Scientist: The target is the Arp2/3 complex 41 kDa subunit, and the binder is a nanobody.

Target sequence: MSAPKSFHLCDNIGCHCWNVDATKIAYSPCSKEIIVASFDGNKFTTEAKLNEHDARVTGIDWAAQSNRIVSCSEDRNAYVWTQNENGEWVPVLVLLRIDFAATDIKWSPNESKFACASGNKLVAVCRFNEESNWWASDHS

Starting nanobody, numbered straight along the chain: EVQLVESGGGLVQAGGSLGLSCSASGLGIIILQRGWYRQAPGKQREFVARIQIGGKSKYADTVKGRFTISRDNAKNTVYLQMNSLKPEDTAVYYCSSVDGMGTEYWGQGTLVTVSS

All the structures and binding effects discussed here are computed, not measured, so experiments might show something different. The first variant combines R50->I in CDR2 with G100->W in CDR3. What happens?

Colleague: Predicted affinity decreases sharply, so the starting design stays the baseline. There, the binder's R50 forms a salt bridge with target E52 and packs against E52 and P91. G100 pairs backbone to backbone with target N133, and its backbone also hydrogen-bonds to W135. The model finds no reliable placement for the variant, so its new contacts can't be read. One likely factor is that isoleucine has no charge to offer E52, but the two changes aren't separated.

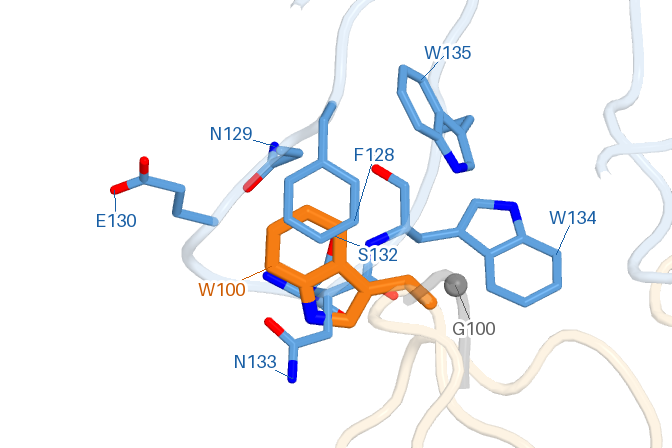
Close-up of G100->W, with the variant laid onto the earlier design's pose: old side chain gray, new one orange, and target residues including N133, W134 and W135 blue. In every panel, a dashed line is a polar contact in that particular model; the text counts only contacts that most of the models share.

Scientist: Now three changes together: I53->P and K56->R in CDR2, and G102->K in CDR3.

Colleague: This variant also shows a large decrease in predicted affinity, and the baseline is unchanged. K56 is the busy residue of the three: it hydrogen-bonds to the backbone of target E52 and to Y79, and forms a salt bridge with D54. I53 and G102 make only glancing contact with the target. Arginine keeps lysine's positive charge, so lost charge is not an explanation. With no dependable pose for the variant, the contacts leave the cause open.

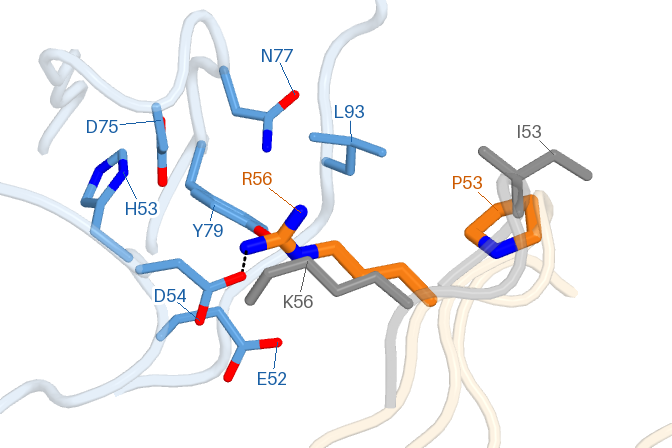
Close-up of K56->R and I53->P, with target residues including E52, D54, Y79 and L93.

Scientist: What about R50->I again, this time with G100->Y?

Colleague: Predicted affinity decreases by a large margin, and the baseline holds. The same baseline contacts are at stake: R50's salt bridge with target E52, and G100's backbone bonds to N133 and W135. Again the model can't place the variant with confidence. Tyrosine, like tryptophan, is far larger than glycine, so crowding at position 100 is a plausible reason, though R50->I could account for some or all of the drop.

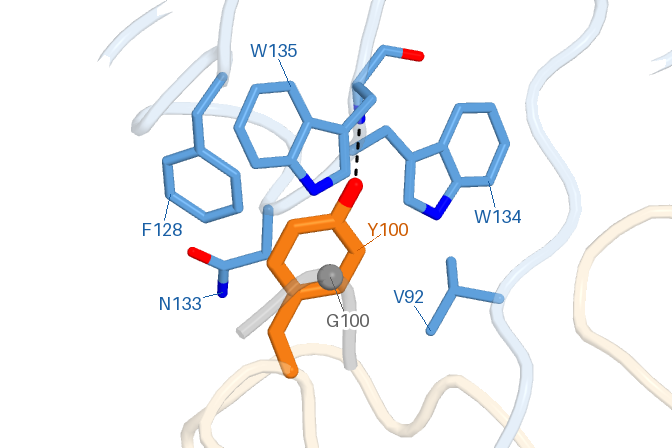
Close-up of G100->Y, with target residues including V92, F128, N133, W134 and W135.

Scientist: Next is a milder swap at 50, R50->K, joined by M101->Q in CDR3.

Colleague: The prediction is a clear decrease in affinity, though not a drastic one, and the baseline stays. K50 keeps the salt bridge with target E52 but loses the packing on E52 and P91. Q101 still packs on F128, while M101's packing on R68 and its backbone hydrogen bond to R68 both disappear. Contacts from I31 to W134, Q33 to the P91 backbone and V98 to V92 go too. Polar glutamine is probably a poorer partner than methionine for the aromatic F128.

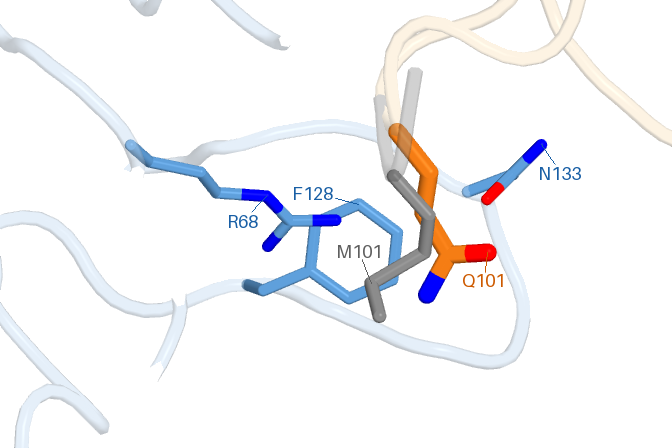
Close-up of M101->Q, with target residues R68, F128 and N133.

Scientist: And an aromatic at 50? The variant is R50->F with G54->L, both in CDR2.

Colleague: Predicted affinity falls steeply, a large decrease, so neither change is kept. R50 loses its charge, and with it any salt bridge to target E52, which is the likeliest problem. G54 only grazes L93 in the baseline, so it has little contact to lose. The variant has no trustworthy pose, however, and leucine's share of the damage is unknown.

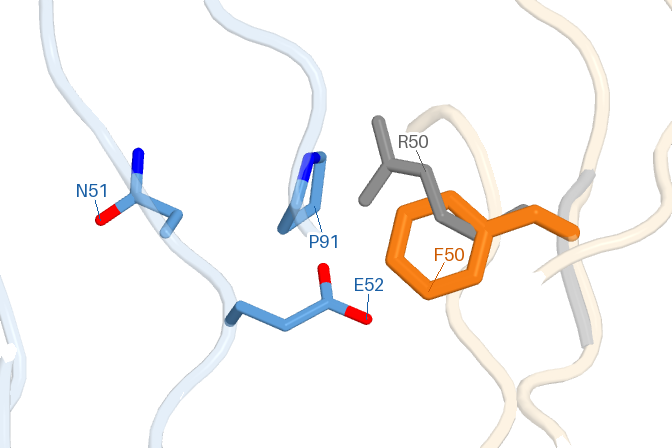
Close-up of R50->F, with the variant laid onto the earlier design's pose and target residues N51, E52 and P91.

Scientist: Then Q52->L in CDR2, with G100->P and M101->L in CDR3.

Colleague: That gives a plain decrease in predicted affinity, and the baseline remains. Q52 hydrogen-bonds to target E52 and to the backbones of P91 and L93, and packs on Y79 and L93. L52 keeps only the L93 packing, as expected of a side chain that can't hydrogen-bond. P100 loses the backbone pairing with N133 but keeps the bond to W135 and packs on F128, N133 and W134. L101 holds on to R68 and F128 and adds a backbone bond to T82. Those gains evidently don't compensate.

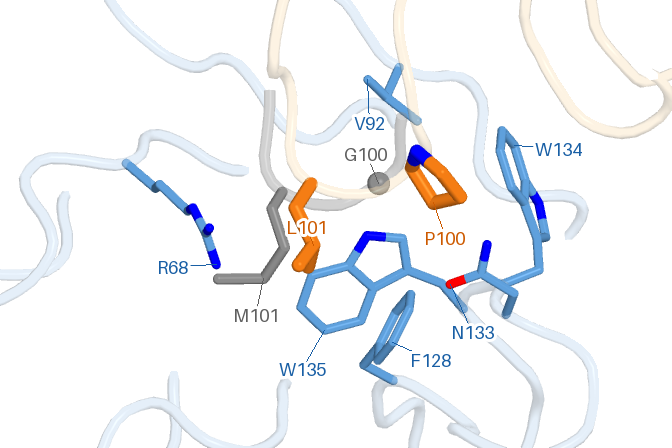
Close-up of G100->P and M101->L, with target residues including R68, F128, N133 and W135.

Scientist: The next variant changes CDR1 twice, L32->Y and Q33->P, and adds M101->A.

Colleague: Here predicted affinity increases clearly, and all three changes carry forward into a new baseline. L32 has no steady contact with the target, whereas Y32 hydrogen-bonds to the backbone of S132 and packs on W134. P33 gives up Q33's bond to the P91 backbone and packs on W134 instead. A101 keeps the backbone bond to R68 and the F128 packing. An aromatic, polar tyrosine plausibly suits the S132 and W134 patch, but the three effects can't be split.

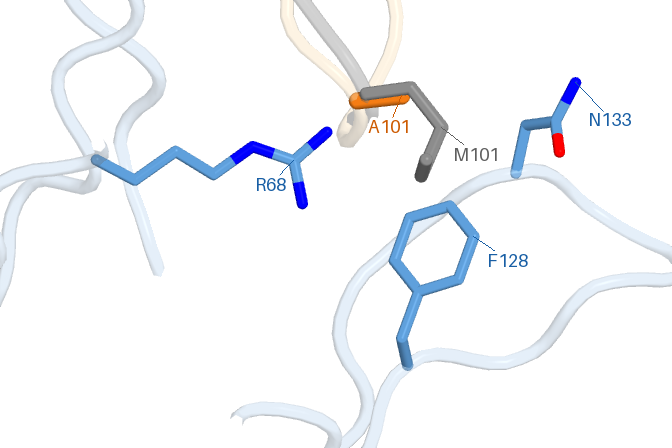
Close-up of M101->A, with target residues R68, F128 and N133.

Scientist: On that baseline, try Q52->R, K58->H and D99->H.

Colleague: Predicted affinity decreases greatly, so the baseline is kept. In it, Q52 packs on target L93, D99 packs on N133, and K58 does a lot: salt bridges with E52 and D54, plus hydrogen bonds to Y79 and the E52 backbone. Histidine is usually a weaker positive partner than lysine for such acidic residues, which may matter. The variant's pose is too uncertain to show which change hurts.

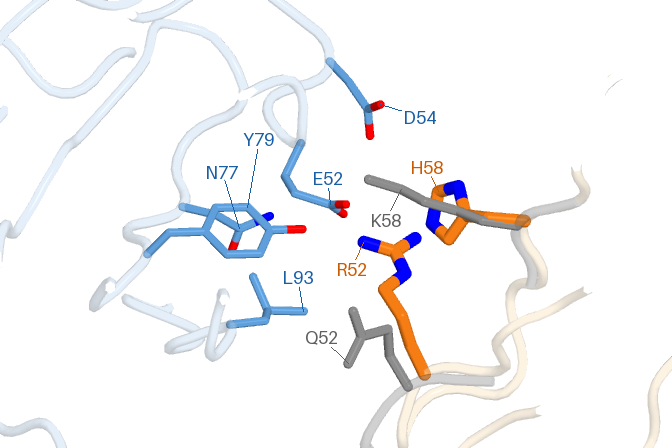
Close-up of Q52->R and K58->H, with the variant laid onto the earlier design's pose and target residues including E52, D54, Y79 and L93.

Scientist: What do I53->Y in CDR2 and A101->L in CDR3 do?

Colleague: They bring a moderate decrease in predicted affinity, and the baseline stands. This is surprising at the changed positions, which both gain contacts: Y53 adds W134 to I53's packing on L95, and L101 adds R68 packing and a backbone bond to T82. The losses are in CDR1, where I31 and P33 leave W134 and Y32 drops its bond to the S132 backbone. Losing that CDR1 patch may be what costs most.

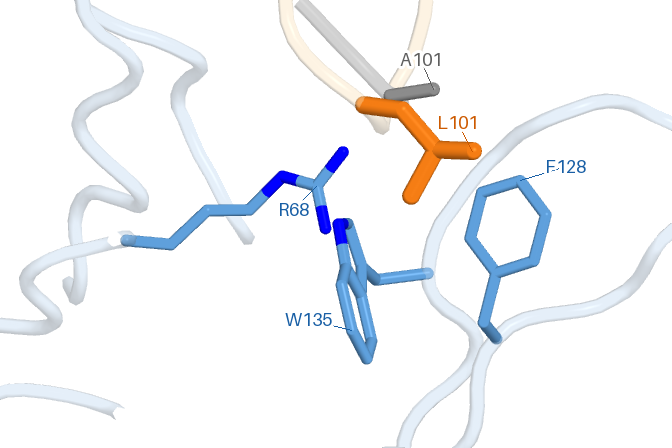
Close-up of A101->L, with target residues R68, F128 and W135.

Scientist: Now I31->K in CDR1 with G54->N in CDR2.

Colleague: Predicted affinity increases, clearly enough that both changes join the baseline. K31 packs on target W134 just as I31 does, and N54 packs on L93, which G54 doesn't. L27 now reaches E131, P33 reaches V92 and R50 regains P91. On the other side, K58 loses its D54 salt bridge and its bond to the E52 backbone, and E104 loses N84. Lysine's positive charge may suit a loop that carries the acidic E131, though no direct contact between them appears.

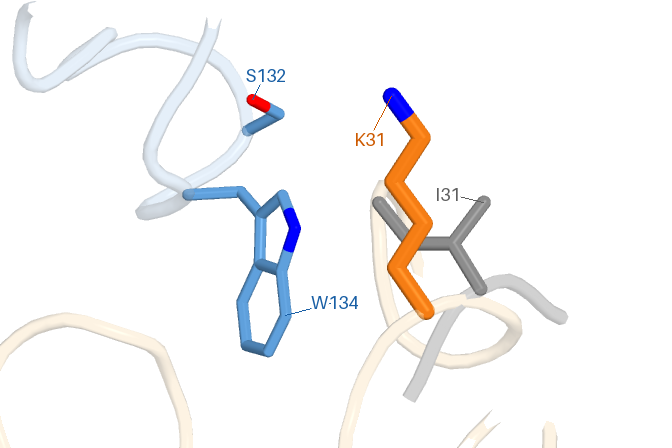
Close-up of I31->K, with target residues S132 and W134.

Scientist: Next, Q52->M together with G100->P.

Colleague: A large decrease in predicted affinity, so the baseline doesn't move. Both new side chains actually pack widely: M52 on target E52, Y79, P91 and L93, and P100 on V92, F128, N133, W134 and W135. What vanishes is Q52's hydrogen bonding to the backbones of P91 and L93, and G100's backbone bonds to N133 and W135. Extra packing apparently can't replace those polar links.

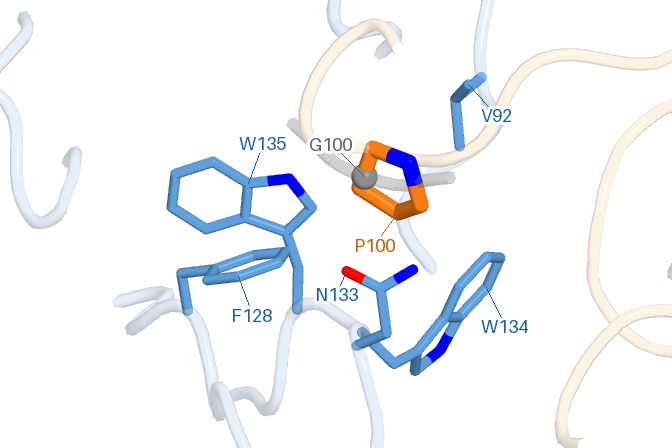
Close-up of G100->P, with target residues including V92, F128, N133, W134 and W135.

Scientist: And Q52->L, G100->P and A101->L as a trio?

Colleague: Predicted affinity again decreases strongly, and the baseline stays put. L52 merely skims target E52 and Y79, losing the bonds to the P91 and L93 backbones. P100 retains the W135 bond but not the N133 pairing. L101 packs on F128, as A101 does, and bonds to R68 through its backbone. In CDR1, L27 loses E131 and P33 loses W134. Leucine's inability to hydrogen-bond at 52 is a reasonable part of the explanation.

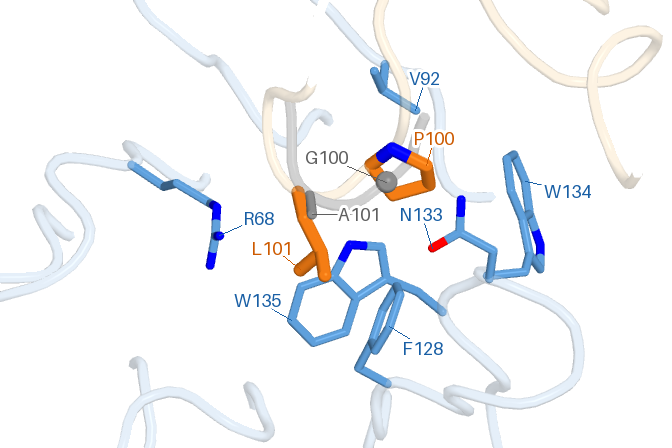
Close-up of G100->P and A101->L, with target residues including R68, F128, N133 and W135.

Scientist: How about R50->N with D99->V?

Colleague: The result is a severe decrease in predicted affinity, leaving the baseline as it is. R50 has its salt bridge with target E52 and packs on P91, while D99 packs on N133. Asparagine is polar but uncharged, so it can't restore the salt bridge, a probable contributor. The model doesn't commit to a pose, and the role of D99->V stays unresolved.

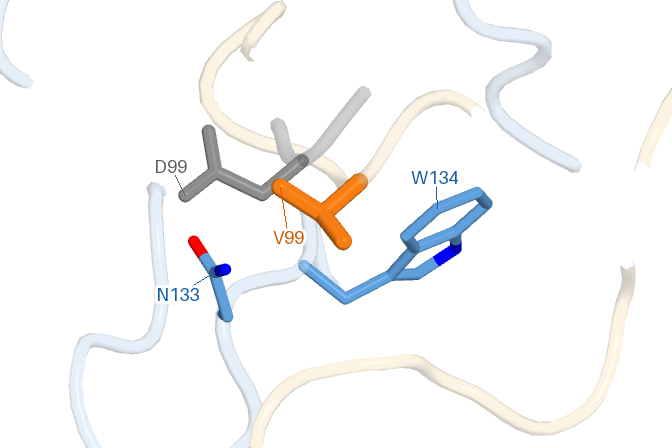
Close-up of D99->V, with target residues N133 and W134.

Scientist: Staying in CDR3, consider D99->H beside G100->V.

Colleague: Predicted affinity drops a long way, and the baseline survives. H99 has only a light touch on target N133, where D99 packs properly. V100 packs on F128 but loses both of G100's backbone bonds, to N133 and W135. L27, Y32 and P33 also lose contacts with E131, the S132 backbone and W134. Valine's added bulk next to the backbone may disturb the pairing.

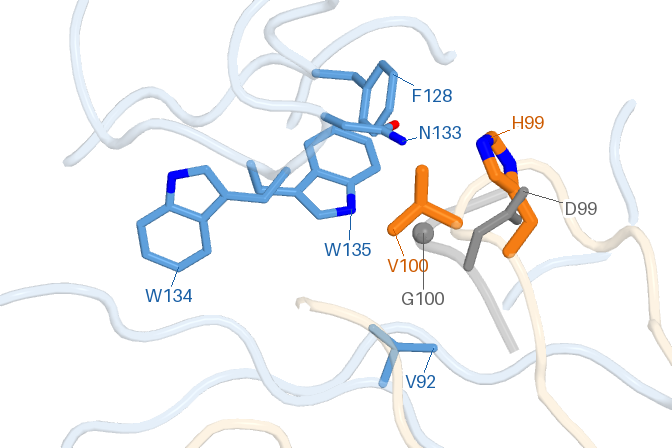
Close-up of G100->V and D99->H, with target residues including F128, N133, W134 and W135.

Scientist: The next one spans two loops: K31->F in CDR1, with Q52->L and K58->D in CDR2.

Colleague: It shows a plain decrease in predicted affinity, so none of the three is adopted. F31 still packs on target W134, and L52 still packs on L93 but without Q52's bonds to the P91 and L93 backbones. K58 has a salt bridge with E52 and a bond to the N51 backbone; D58 has no lasting contact. A negative aspartate near the negative E52 would be expected to repel it.

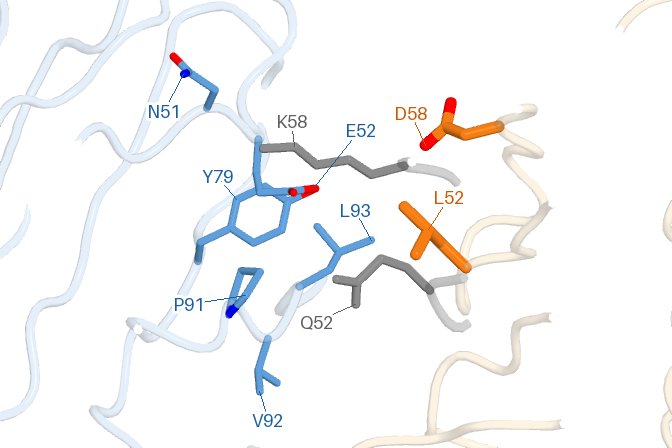
Close-up of Q52->L and K58->D, with target residues including N51, E52, P91 and L93.

Scientist: Then L27->I in CDR1 and G100->L in CDR3.

Colleague: Predicted affinity decreases heavily, and the baseline is retained. I27 just brushes target E131, on which L27 packs. L100 packs on V92, W134 and W135 and gains a backbone bond to R68, yet loses the backbone bonds to N133 and W135. Since L27->I is a small change, the larger side chain at 100 is the likelier culprit, though that isn't isolated.

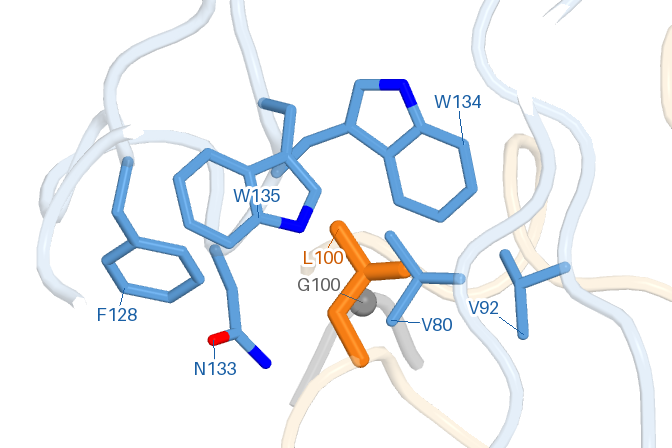
Close-up of G100->L, with target residues including V92, F128, N133, W134 and W135.

Scientist: Position 27 again, now L27->Y, alongside A101->G.

Colleague: Predicted affinity increases clearly, and both changes enter the baseline. Y27 packs on target S132 as well as E131, while L27 packs on E131 alone. G101 gives up the F128 packing but makes a backbone bond to R68, and V98 loses V92. Tyrosine's larger, partly polar side chain may suit that loop better, though the gain can't be assigned to either change.

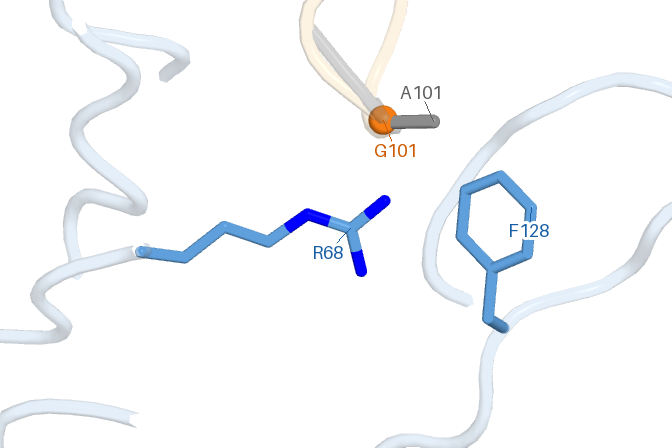
Close-up of A101->G, with target residues R68 and F128.

Scientist: And Y27->S with K58->N?

Colleague: Predicted affinity is essentially unchanged, so the baseline remains. S27 has no steady contact, losing target E131 and S132. N58 hydrogen-bonds to E52, replacing K58's packing there and its bond to the N51 backbone. R50's salt bridge moves from E52 to E88, and Y37 packs on E88. These new contacts may offset the losses.

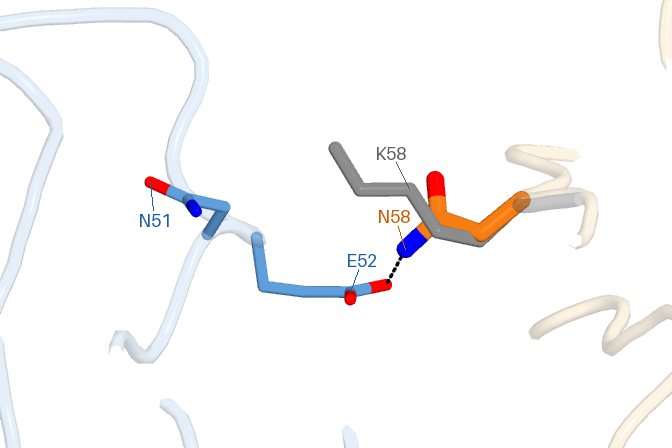
Close-up of K58->N, with target residues N51 and E52.

Scientist: Which design is best overall, then?

Colleague: The baseline that came out of L27->Y with A101->G. Relative to the start it carries L27->Y, I31->K, L32->Y, Q33->P, G54->N and M101->G, and its predicted affinity is far higher.

Final design: EVQLVESGGGLVQAGGSLGLSCSASGYGIIKYPRGWYRQAPGKQREFVARIQINGKSKYADTVKGRFTISRDNAKNTVYLQMNSLKPEDTAVYYCSSVDGGGTEYWGQGTLVTVSS

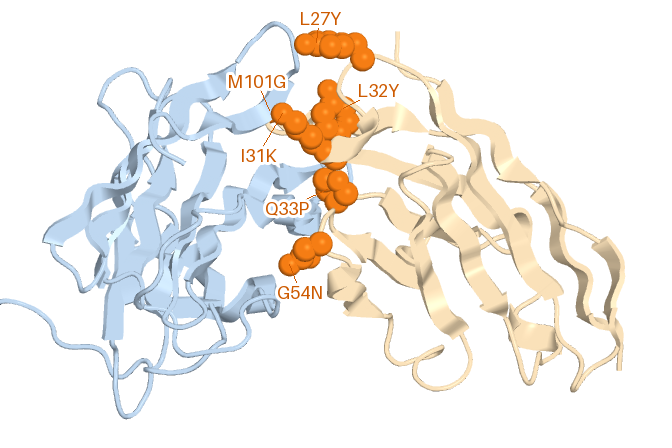
The whole final complex, with the target pale blue, the binder pale orange, and the side chains that differ from the start shown as orange spheres.

Scientist: What does this target want from a binder?

Colleague: The predictions favor glycine at 100 most consistently. Its backbone pairs with target N133 and bonds to W135, and every variant with W, Y, P, V or L there scores lower, always with other changes present. So avoid side chains at that spot, even ones that add packing.

In CDR2, they favor positive charge facing the acidic E52 and D54. Arginine at 50 looks best: lysine comes with a moderate loss, and I, F and N with large ones. Lysine at 56 and 58 fits the same pattern, although asparagine at 58 is tolerated in one pairing; avoid aspartate there. Position 52 wants glutamine, whose side chain bonds to the P91 and L93 backbones. L, M and R all appear only in weaker variants.

In CDR1, the favored set is Y32 and P33 on W134, with Y32 also bonding to the S132 backbone, plus K31. Y27 is less certain, since serine there, paired with K58->N, makes no real difference.

In CDR3, keep D99 against N133. At 101, small residues appear in the better designs, while leucine and glutamine appear only in weaker ones. Nearly all of this comes from combined changes, so single-change variants would be the way to test each lesson.